Biochemist: The target is the protein FlbD from Pseudomonadota, and its partner is an 86-residue minibinder.

The target sequence: MPKLCKFTSPGDGKPVYVNPAQVSVVYTHKGEQPDTIIAFRKDFLLGVRESLEETVAILERAAAAPAE

The starting binder: SREKRRELVEFMRERGAKLGLEVEEEEPPGPLGLAVRVRDKKKRKFPFDQRIYIKNLSKKSVERIKEILLGIIDDIKEEIEEAENQ

Structure prediction before any mutation:
């Protein structure tokens, strides 16, 4: 199992955990919005408070690291 | 792969062009990633400036990723239509 990545929910600021192996696309909501959208598939999207760069860095770090 | 990377960039350029959008490939943060930026360089009042990072691009995932990208394009199209109706 790959390590879960911890992100911050945009609504209440509570933690949300994401399996990086399931992530397909990450994009910004139009413009320079602070919210980032993680897309798992066409109808399954998740917003997080982390920037696009932070989100990608977190996901890439988890993918490169061996499972404990 | 490099072939799938080119395929997705061309896919996005074709769809973006129909909406007057410029699609540029950016340096990916990782070896299996692809980064693109979708912009409307004519539009100064409302920025259509979407940065898209594609993770785990492979032969197995390319069609799923295309479906996600079409969803993003459809959302942009709706926003353009809303802006033009105001």
């Amino acid at each position: 199992m790959p390590k879960l990545c911890k992100f911050t929910s945009p609504g209440d600021g509570k933690p949300v955990y994401v399996n990086p192996a399931q992530v397909s696309v990450v994009y910004t909501h139009k413009g320079e919005q602070p919210d980032t959208i993680i897309a798992f598939r066409k109808d399954f999207l998740l917003g997080v408070r982390e920037s696009l760069e932070e989100t990608v860095a977190i996901l890439e770090r988890a993918a490169a690291a061996p499972a404990e | 792969s490099r072939e799938k990377r080119r395929e997705l960039v061309e896919f996005m350029r074709e769809r973006g062009a129909k909406l007057g959008l410029e699609v540029e490939e950016e340096e990916p943060p990782g070896p299996l990633g692809l980064a693109v930026r979708v912009r409307d360089k004519k539009k100064r009042k409302f920025p259509f400036d979407q940065r898209i990072y594609i993770k785990n691009l492979s032969k197995k995932s390319v069609e799923r990723i295309k479906e996600i990208l079409l969803g993003i394009i459809d959302d942009i199209k709706e926003e353009i239509e809303e802006a033009e109706n105001q």

Where do they meet?

Structural biologist: Along a strand edge of FlbD and the surfaces on either side. The structures and binding effects are all computed, not measured, and may be mistaken. The binder's third strand pairs with that edge, Arg51 opposite target Thr28 and Tyr53 opposite target Val26, while its second helix lies across the target's sheet. Each variant is made from the incumbent, the best design so far, and compared with it.

Biochemist: Could I52K, Y53W and E79H cost the binder some of its grip?

Structural biologist: Yes, the predicted grip loosens sharply, and no reliable pose emerges. In the incumbent, Ile52 rests against target Tyr27, Tyr53 touches target Val56 and hydrogen-bonds to Glu60, and the helix's Glu79 only grazes target His29. Added charge and bulk may disrupt the pairing strand, but the substitutions cannot be separated.

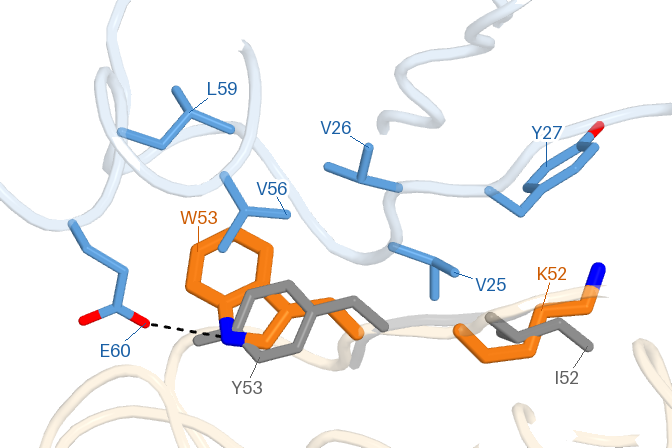
Y53W and I52K, with old side chains gray, new ones orange, and target residues, including Tyr27, Val56 and Glu60, blue. Dashes in these pictures mark polar contacts in a single prediction; the discussion ignores those that don't recur across predictions.

Biochemist: With Q50S, R64F and I72F, is binding stronger or weaker?

Structural biologist: Weaker, as modelled. On the strand, Ser50 bonds to target Thr28's backbone, which glutamine only brushes. On the helix, Phe64 trades a hydrogen bond to target Ser24 for contact with Arg41, and Phe72 reaches target His29 as well as Tyr27. These contacts do not explain the decline.

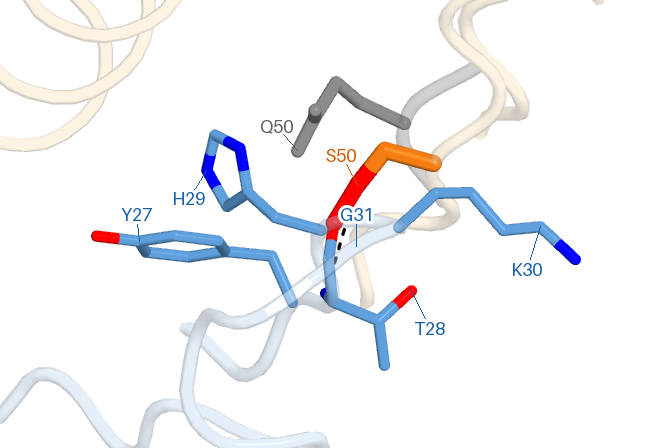
Q50S beside target Tyr27, Thr28 and His29.

Biochemist: Is the Y53M, I54F, E79W variant an improvement or a regression?

Structural biologist: A large predicted regression, with no dependable placement. Methionine cannot reproduce Tyr53's hydroxyl bond to target Glu60. Binder Ile54 and Glu79 hardly reach the target, and bulky rings there might also fit poorly.

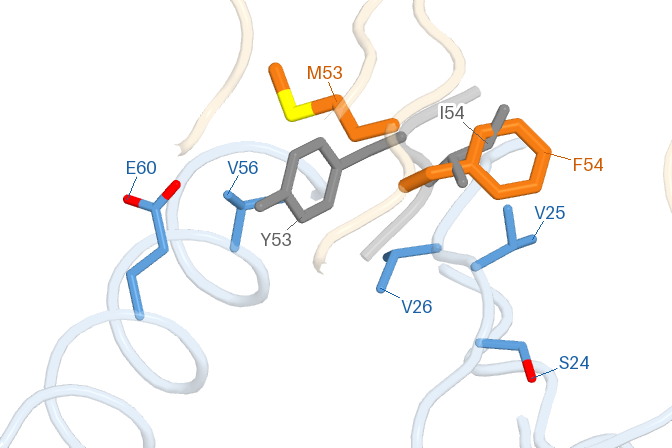
Y53M and I54F near target Val25, Val56 and Glu60.

Biochemist: Do Q50I and Y53F make it a weaker binder?

Structural biologist: Yes, far weaker by prediction, and the pose is uncertain. Both strand positions lose polar groups. The incumbent's Gln50 only skims the target, so I suspect the missing hydroxyl bond to target Glu60, though this pair cannot establish that.

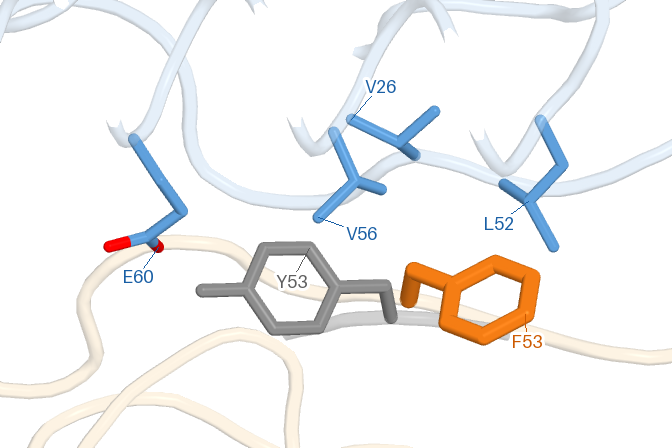
Y53F, laid onto the earlier design's pose, with target Val26, Leu52, Val56 and Glu60.

Biochemist: Could R64E loosen the grip?

Structural biologist: No, the computed grip stays about the same. This helix position gives up its hydrogen bond to target Ser24, and binder Lys60 takes over that partner. Tolerating a charge reversal suggests Arg64 contributes little. The starting design remains the incumbent.

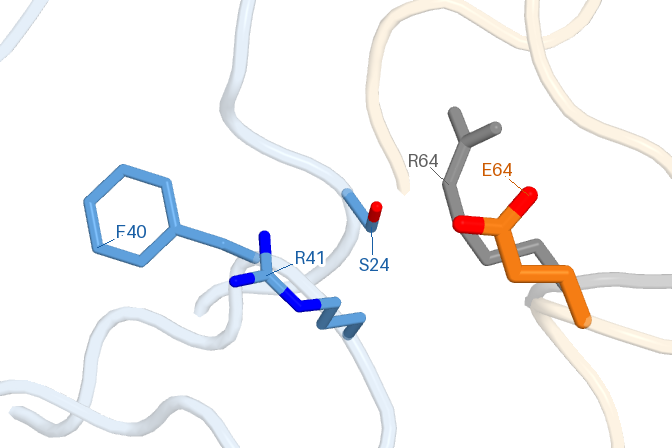
R64E with target Ser24, Phe40 and Arg41.

Biochemist: Which word fits V36L, stronger or weaker?

Structural biologist: Stronger, in the prediction, so it becomes the incumbent. Neither valine nor leucine at this second-strand position keeps contact with the target. Elsewhere, Tyr53 now presses against target Glu60, and Lys60 bonds to target Val23's backbone. The larger side chain may help indirectly, by adjusting the binder's internal packing.

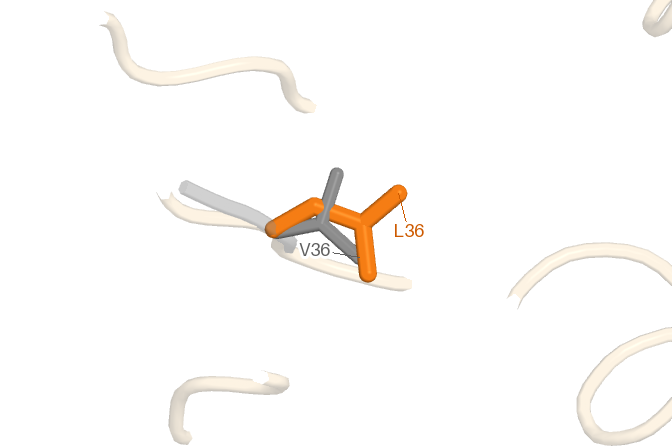
V36L, with no target residue close enough to draw.

Biochemist: Do F46M, K55R and E67F improve on that incumbent or fall behind?

Structural biologist: Neither; predicted binding is on par, and they are not kept. In the loop after the pairing strand, Arg55 retains lysine's contacts, adding a bond to target Val23's backbone and a salt bridge to Glu60. Binder Lys60, however, loses its own bond to that valine. Position 46 stays off the interface, and Phe67 meets target Lys42 as glutamate does.

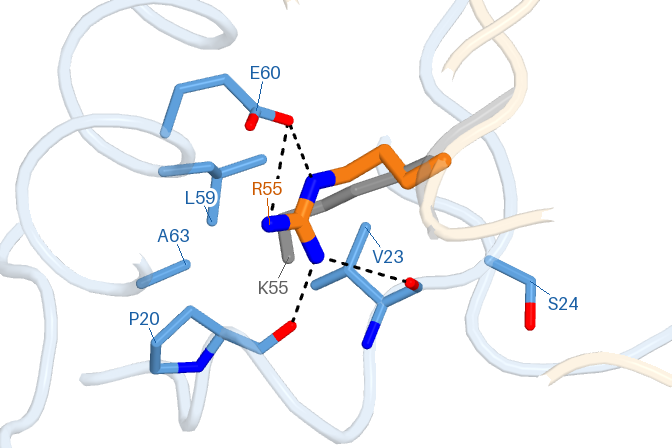
K55R among target Pro20, Val23, Leu59 and Glu60.

Biochemist: Does K60I weaken binding?

Structural biologist: Yes, the expected loss is large. This loop lysine's bond to target Val23's backbone gives way to isoleucine lying against target Ser24. A nonpolar side chain may suit that polar spot badly. The lost bond alone is an incomplete explanation, since the previous variant also lacks it.

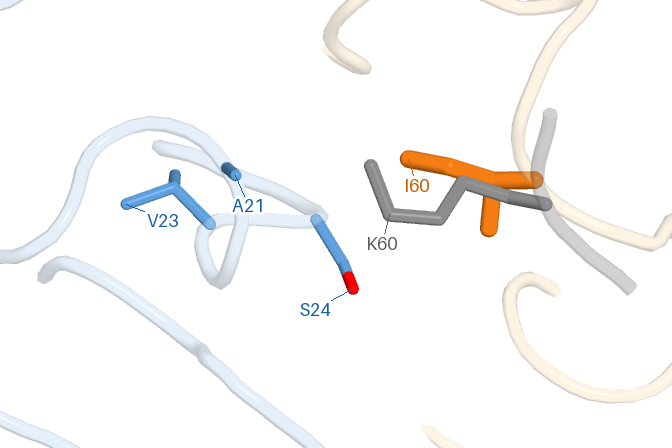
K60I near target Ala21, Val23 and Ser24.

Biochemist: Could Y53L, E67F and I68N cost some grip?

Structural biologist: Yes, much of the modelled grip goes, leaving no trustworthy pose. Leucine lacks the hydroxyl that reaches target Glu60. Asparagine puts a polar amide where Ile68 nestles against target Val25, Ala39 and Arg41. Either seems a likelier cause than E67F, beside target Lys42, which is tolerated in an earlier combination.

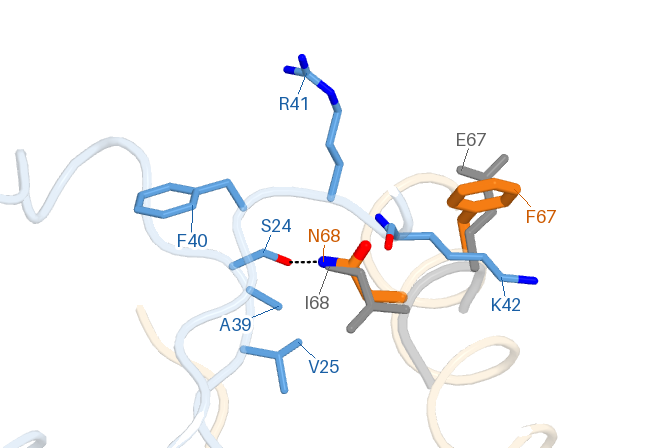
I68N and E67F with target Val25, Ala39, Arg41 and Lys42.

Biochemist: Stronger or weaker with Q50H and E67D?

Structural biologist: Much weaker, as computed. In this incumbent Gln50 bonds to target Thr28's backbone; histidine preserves that bond but shifts its packing from Thr28 to His29. The shorter Asp67 still touches target Lys42. Such modest changes leave the size of the drop unexplained.

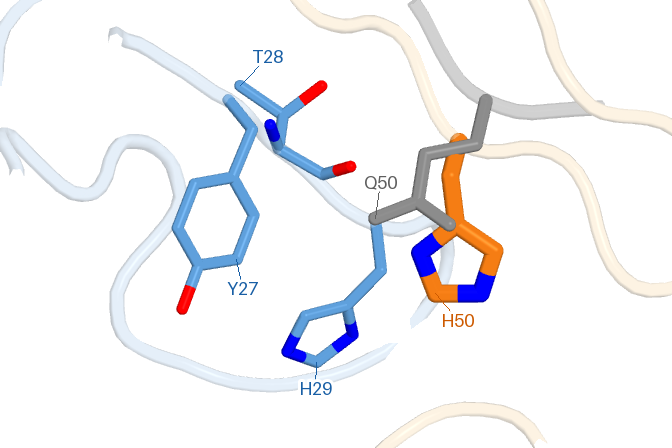
Q50H alongside target Tyr27, Thr28 and His29.

Biochemist: Is Y53F alone an improvement or a regression?

Structural biologist: A large regression in predicted binding. Phenylalanine keeps the backbone pairing with target Val26 and touches Leu52 and Val56, but loses Glu60 entirely. Binder Arg51 also loses its backbone pairing with target Thr28. Only a hydroxyl is removed, so its bond to the target's carboxylate probably helps seat the whole strand.

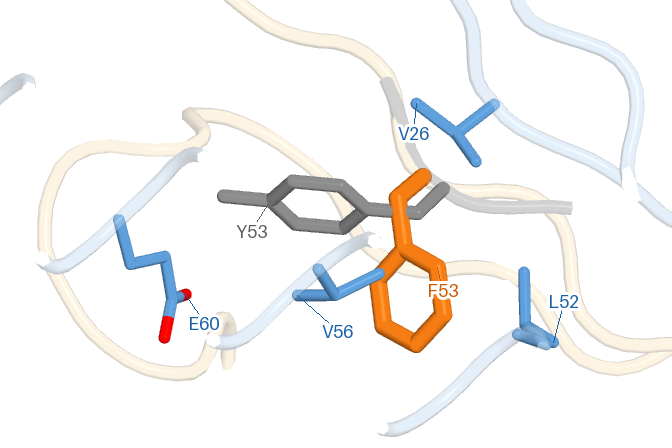
Y53F with target Val26, Leu52, Val56 and Glu60.

Biochemist: Do R51K and I68N make a weaker binder?

Structural biologist: Yes, far weaker in the model, with no convincing docked arrangement. Lysine could in principle preserve Arg51's backbone bonds to target Thr28, whereas asparagine is a poor match for the nonpolar patch at target Val25 and Ala39. Both variants containing I68N fare badly, although neither isolates it.

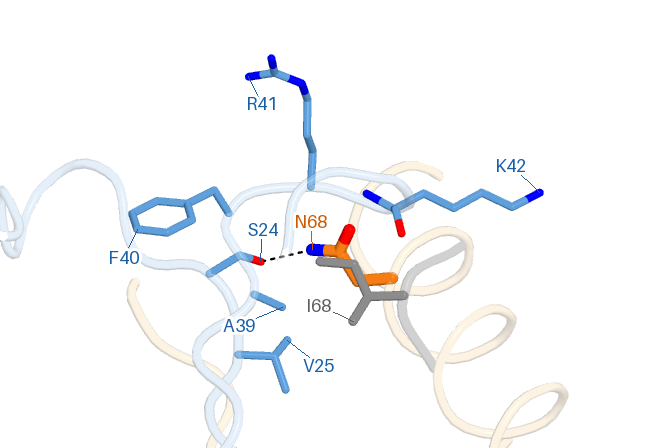
I68N facing target Val25, Ala39 and Arg41.

Biochemist: Could G30Y and K55R loosen the hold?

Structural biologist: No, the predicted hold tightens, and both join V36L in the incumbent. Where the loop's Gly30 scarcely reaches target Glu60, tyrosine lies against it and Val56. Arg55 again bonds to target Val23's backbone and forms a salt bridge with Glu60, as its broad guanidinium group can serve several acceptors. Arginine's earlier neutral showing points toward Tyr30, but the credit may be shared.

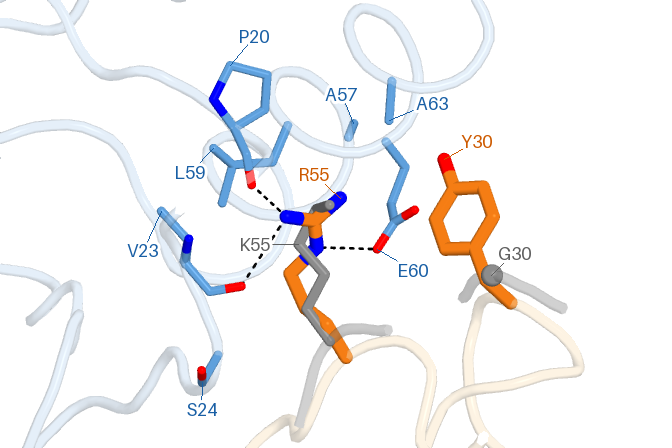
K55R and G30Y around target Val23, Ala57, Leu59 and Glu60.

Biochemist: Pick the word for P31G, L32P and I72L: stronger or weaker?

Structural biologist: Stronger, by prediction, and all are carried forward. Previously without steady contacts, position 31 now brushes target Glu60 and position 32 rests on it. Binder Pro29 gains target Glu53 and Val56, while Tyr30 exchanges target Val56 for Arg61. Leu72 retains the helix's contact with target Tyr27. Moving the proline plausibly fits the loop to the target helix, though I72L may contribute.

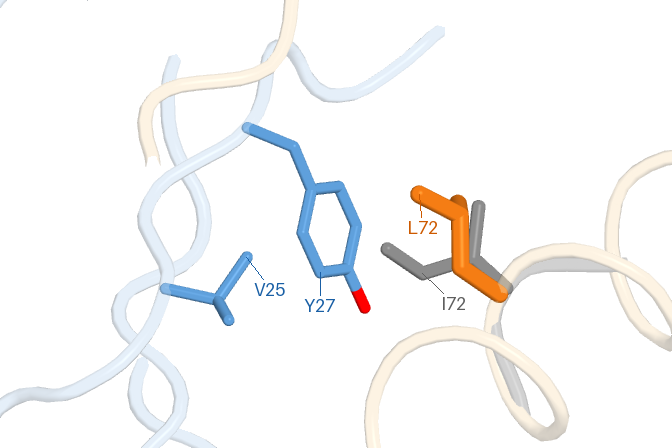
I72L next to target Val25 and Tyr27.

Biochemist: Are R55Y, K60L and I68T a step forward or back?

Structural biologist: A long step back in computed binding. Tyr55 makes broad contact and bonds to target Leu59's backbone, but forfeits arginine's salt bridge and its bonds to target Pro20 and Val23. Leu60 brings a nonpolar group against target Ser24. Thr68 bonds to that serine but loses target Ala39. Any of these could contribute.

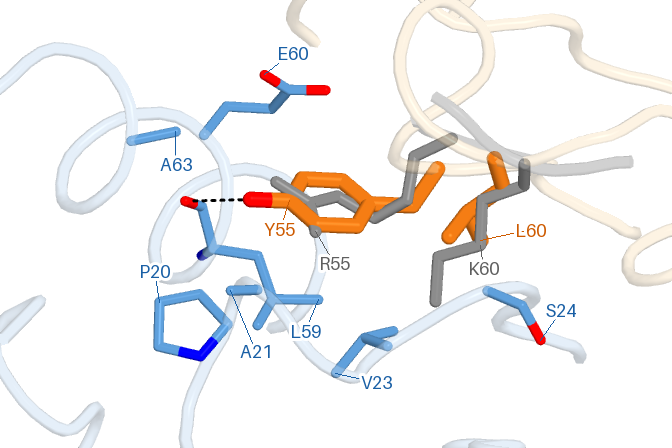
R55Y and K60L near target Pro20, Val23, Ser24 and Glu60.

Biochemist: Does Q50L weaken the binder?

Structural biologist: No, expected binding is essentially unchanged, and Gln50 stays. Leucine exchanges glutamine's hydrogen bonding to target Thr28 for nonpolar contact with Tyr27, which may roughly compensate.

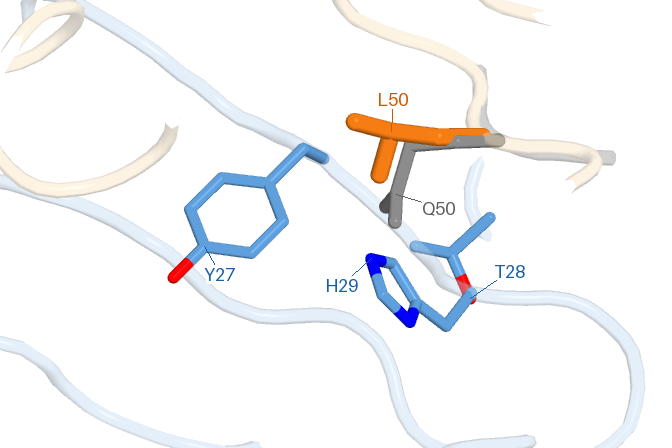
Q50L beside target Tyr27, Thr28 and His29.

Biochemist: Could I68Y cost any grip?

Structural biologist: Yes, the modelled grip loosens greatly. Tyrosine still meets target Val25 and Arg41, but loses Ala39 and extends to Lys42. Its long, flat ring probably cannot settle where the compact, branched isoleucine fits.

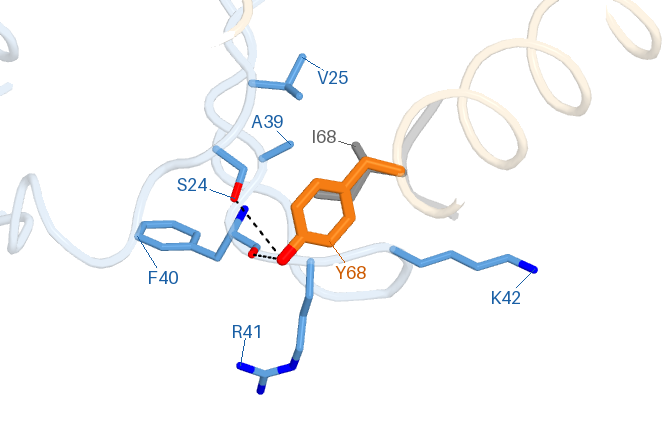
I68Y with target Val25, Ala39, Arg41 and Lys42.

Biochemist: Is binding stronger or weaker with K42E, R64E and D75E?

Structural biologist: Neither; it is predicted to be about equal, so the incumbent stands. Binder positions 42 and 64 have no persistent target contact with either charge. On the helix, the longer Glu75 hydrogen-bonds to target Tyr27, which aspartate only grazes, without evident net benefit.

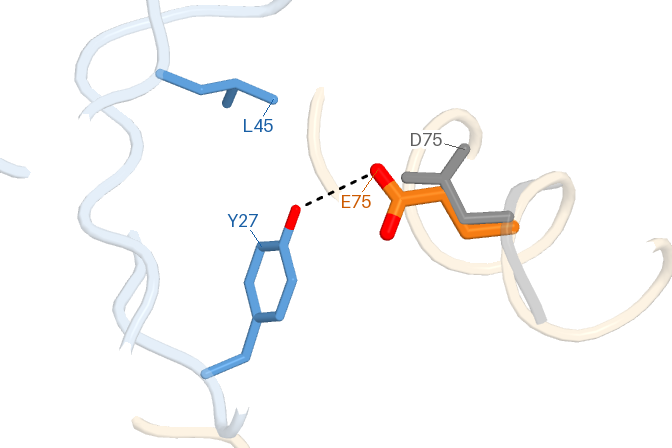
D75E with target Tyr27 and Leu45.

Biochemist: Which design is best overall?

Structural biologist: The one carrying G30Y, P31G, L32P, V36L, K55R and I72L. Its predicted binding is far better than the starting design's, and its interface is modelled with confidence.

Its sequence: SREKRRELVEFMRERGAKLGLEVEEEEPPYGPGLALRVRDKKKRKFPFDQRIYIRNLSKKSVERIKEILLGLIDDIKEEIEEAENQ

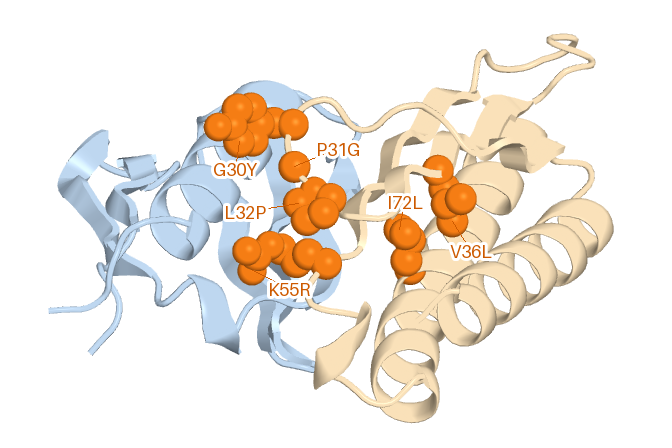
The final complex, with the target pale blue, the binder pale orange, and side chains differing from the start as orange spheres.

Biochemist: What does this target want from a binder?

Structural biologist: The predictions favor a strand paired with target Val26 and Thr28, carrying tyrosine at binder position 53, its ring on target Val56 and its hydroxyl on Glu60. They favor surrounding that glutamate with the binder's Arg55 and a Tyr30, Gly31, Pro32 loop, although those gains come in combinations. On the binder's helix, they prefer aliphatic side chains, Ile68 over target Val25 and Ala39, and leucine or isoleucine at 72 against target Tyr27. Leu36 appears to help from behind the interface.

Binder position 64 tolerates charge reversal, and position 50 accepts glutamine or leucine. The predictions argue against removing Tyr53's hydroxyl, making binder Lys60 nonpolar, or putting tyrosine at 68, and less certainly against small polar residues there. Extra contacts alone do not ensure better predicted binding.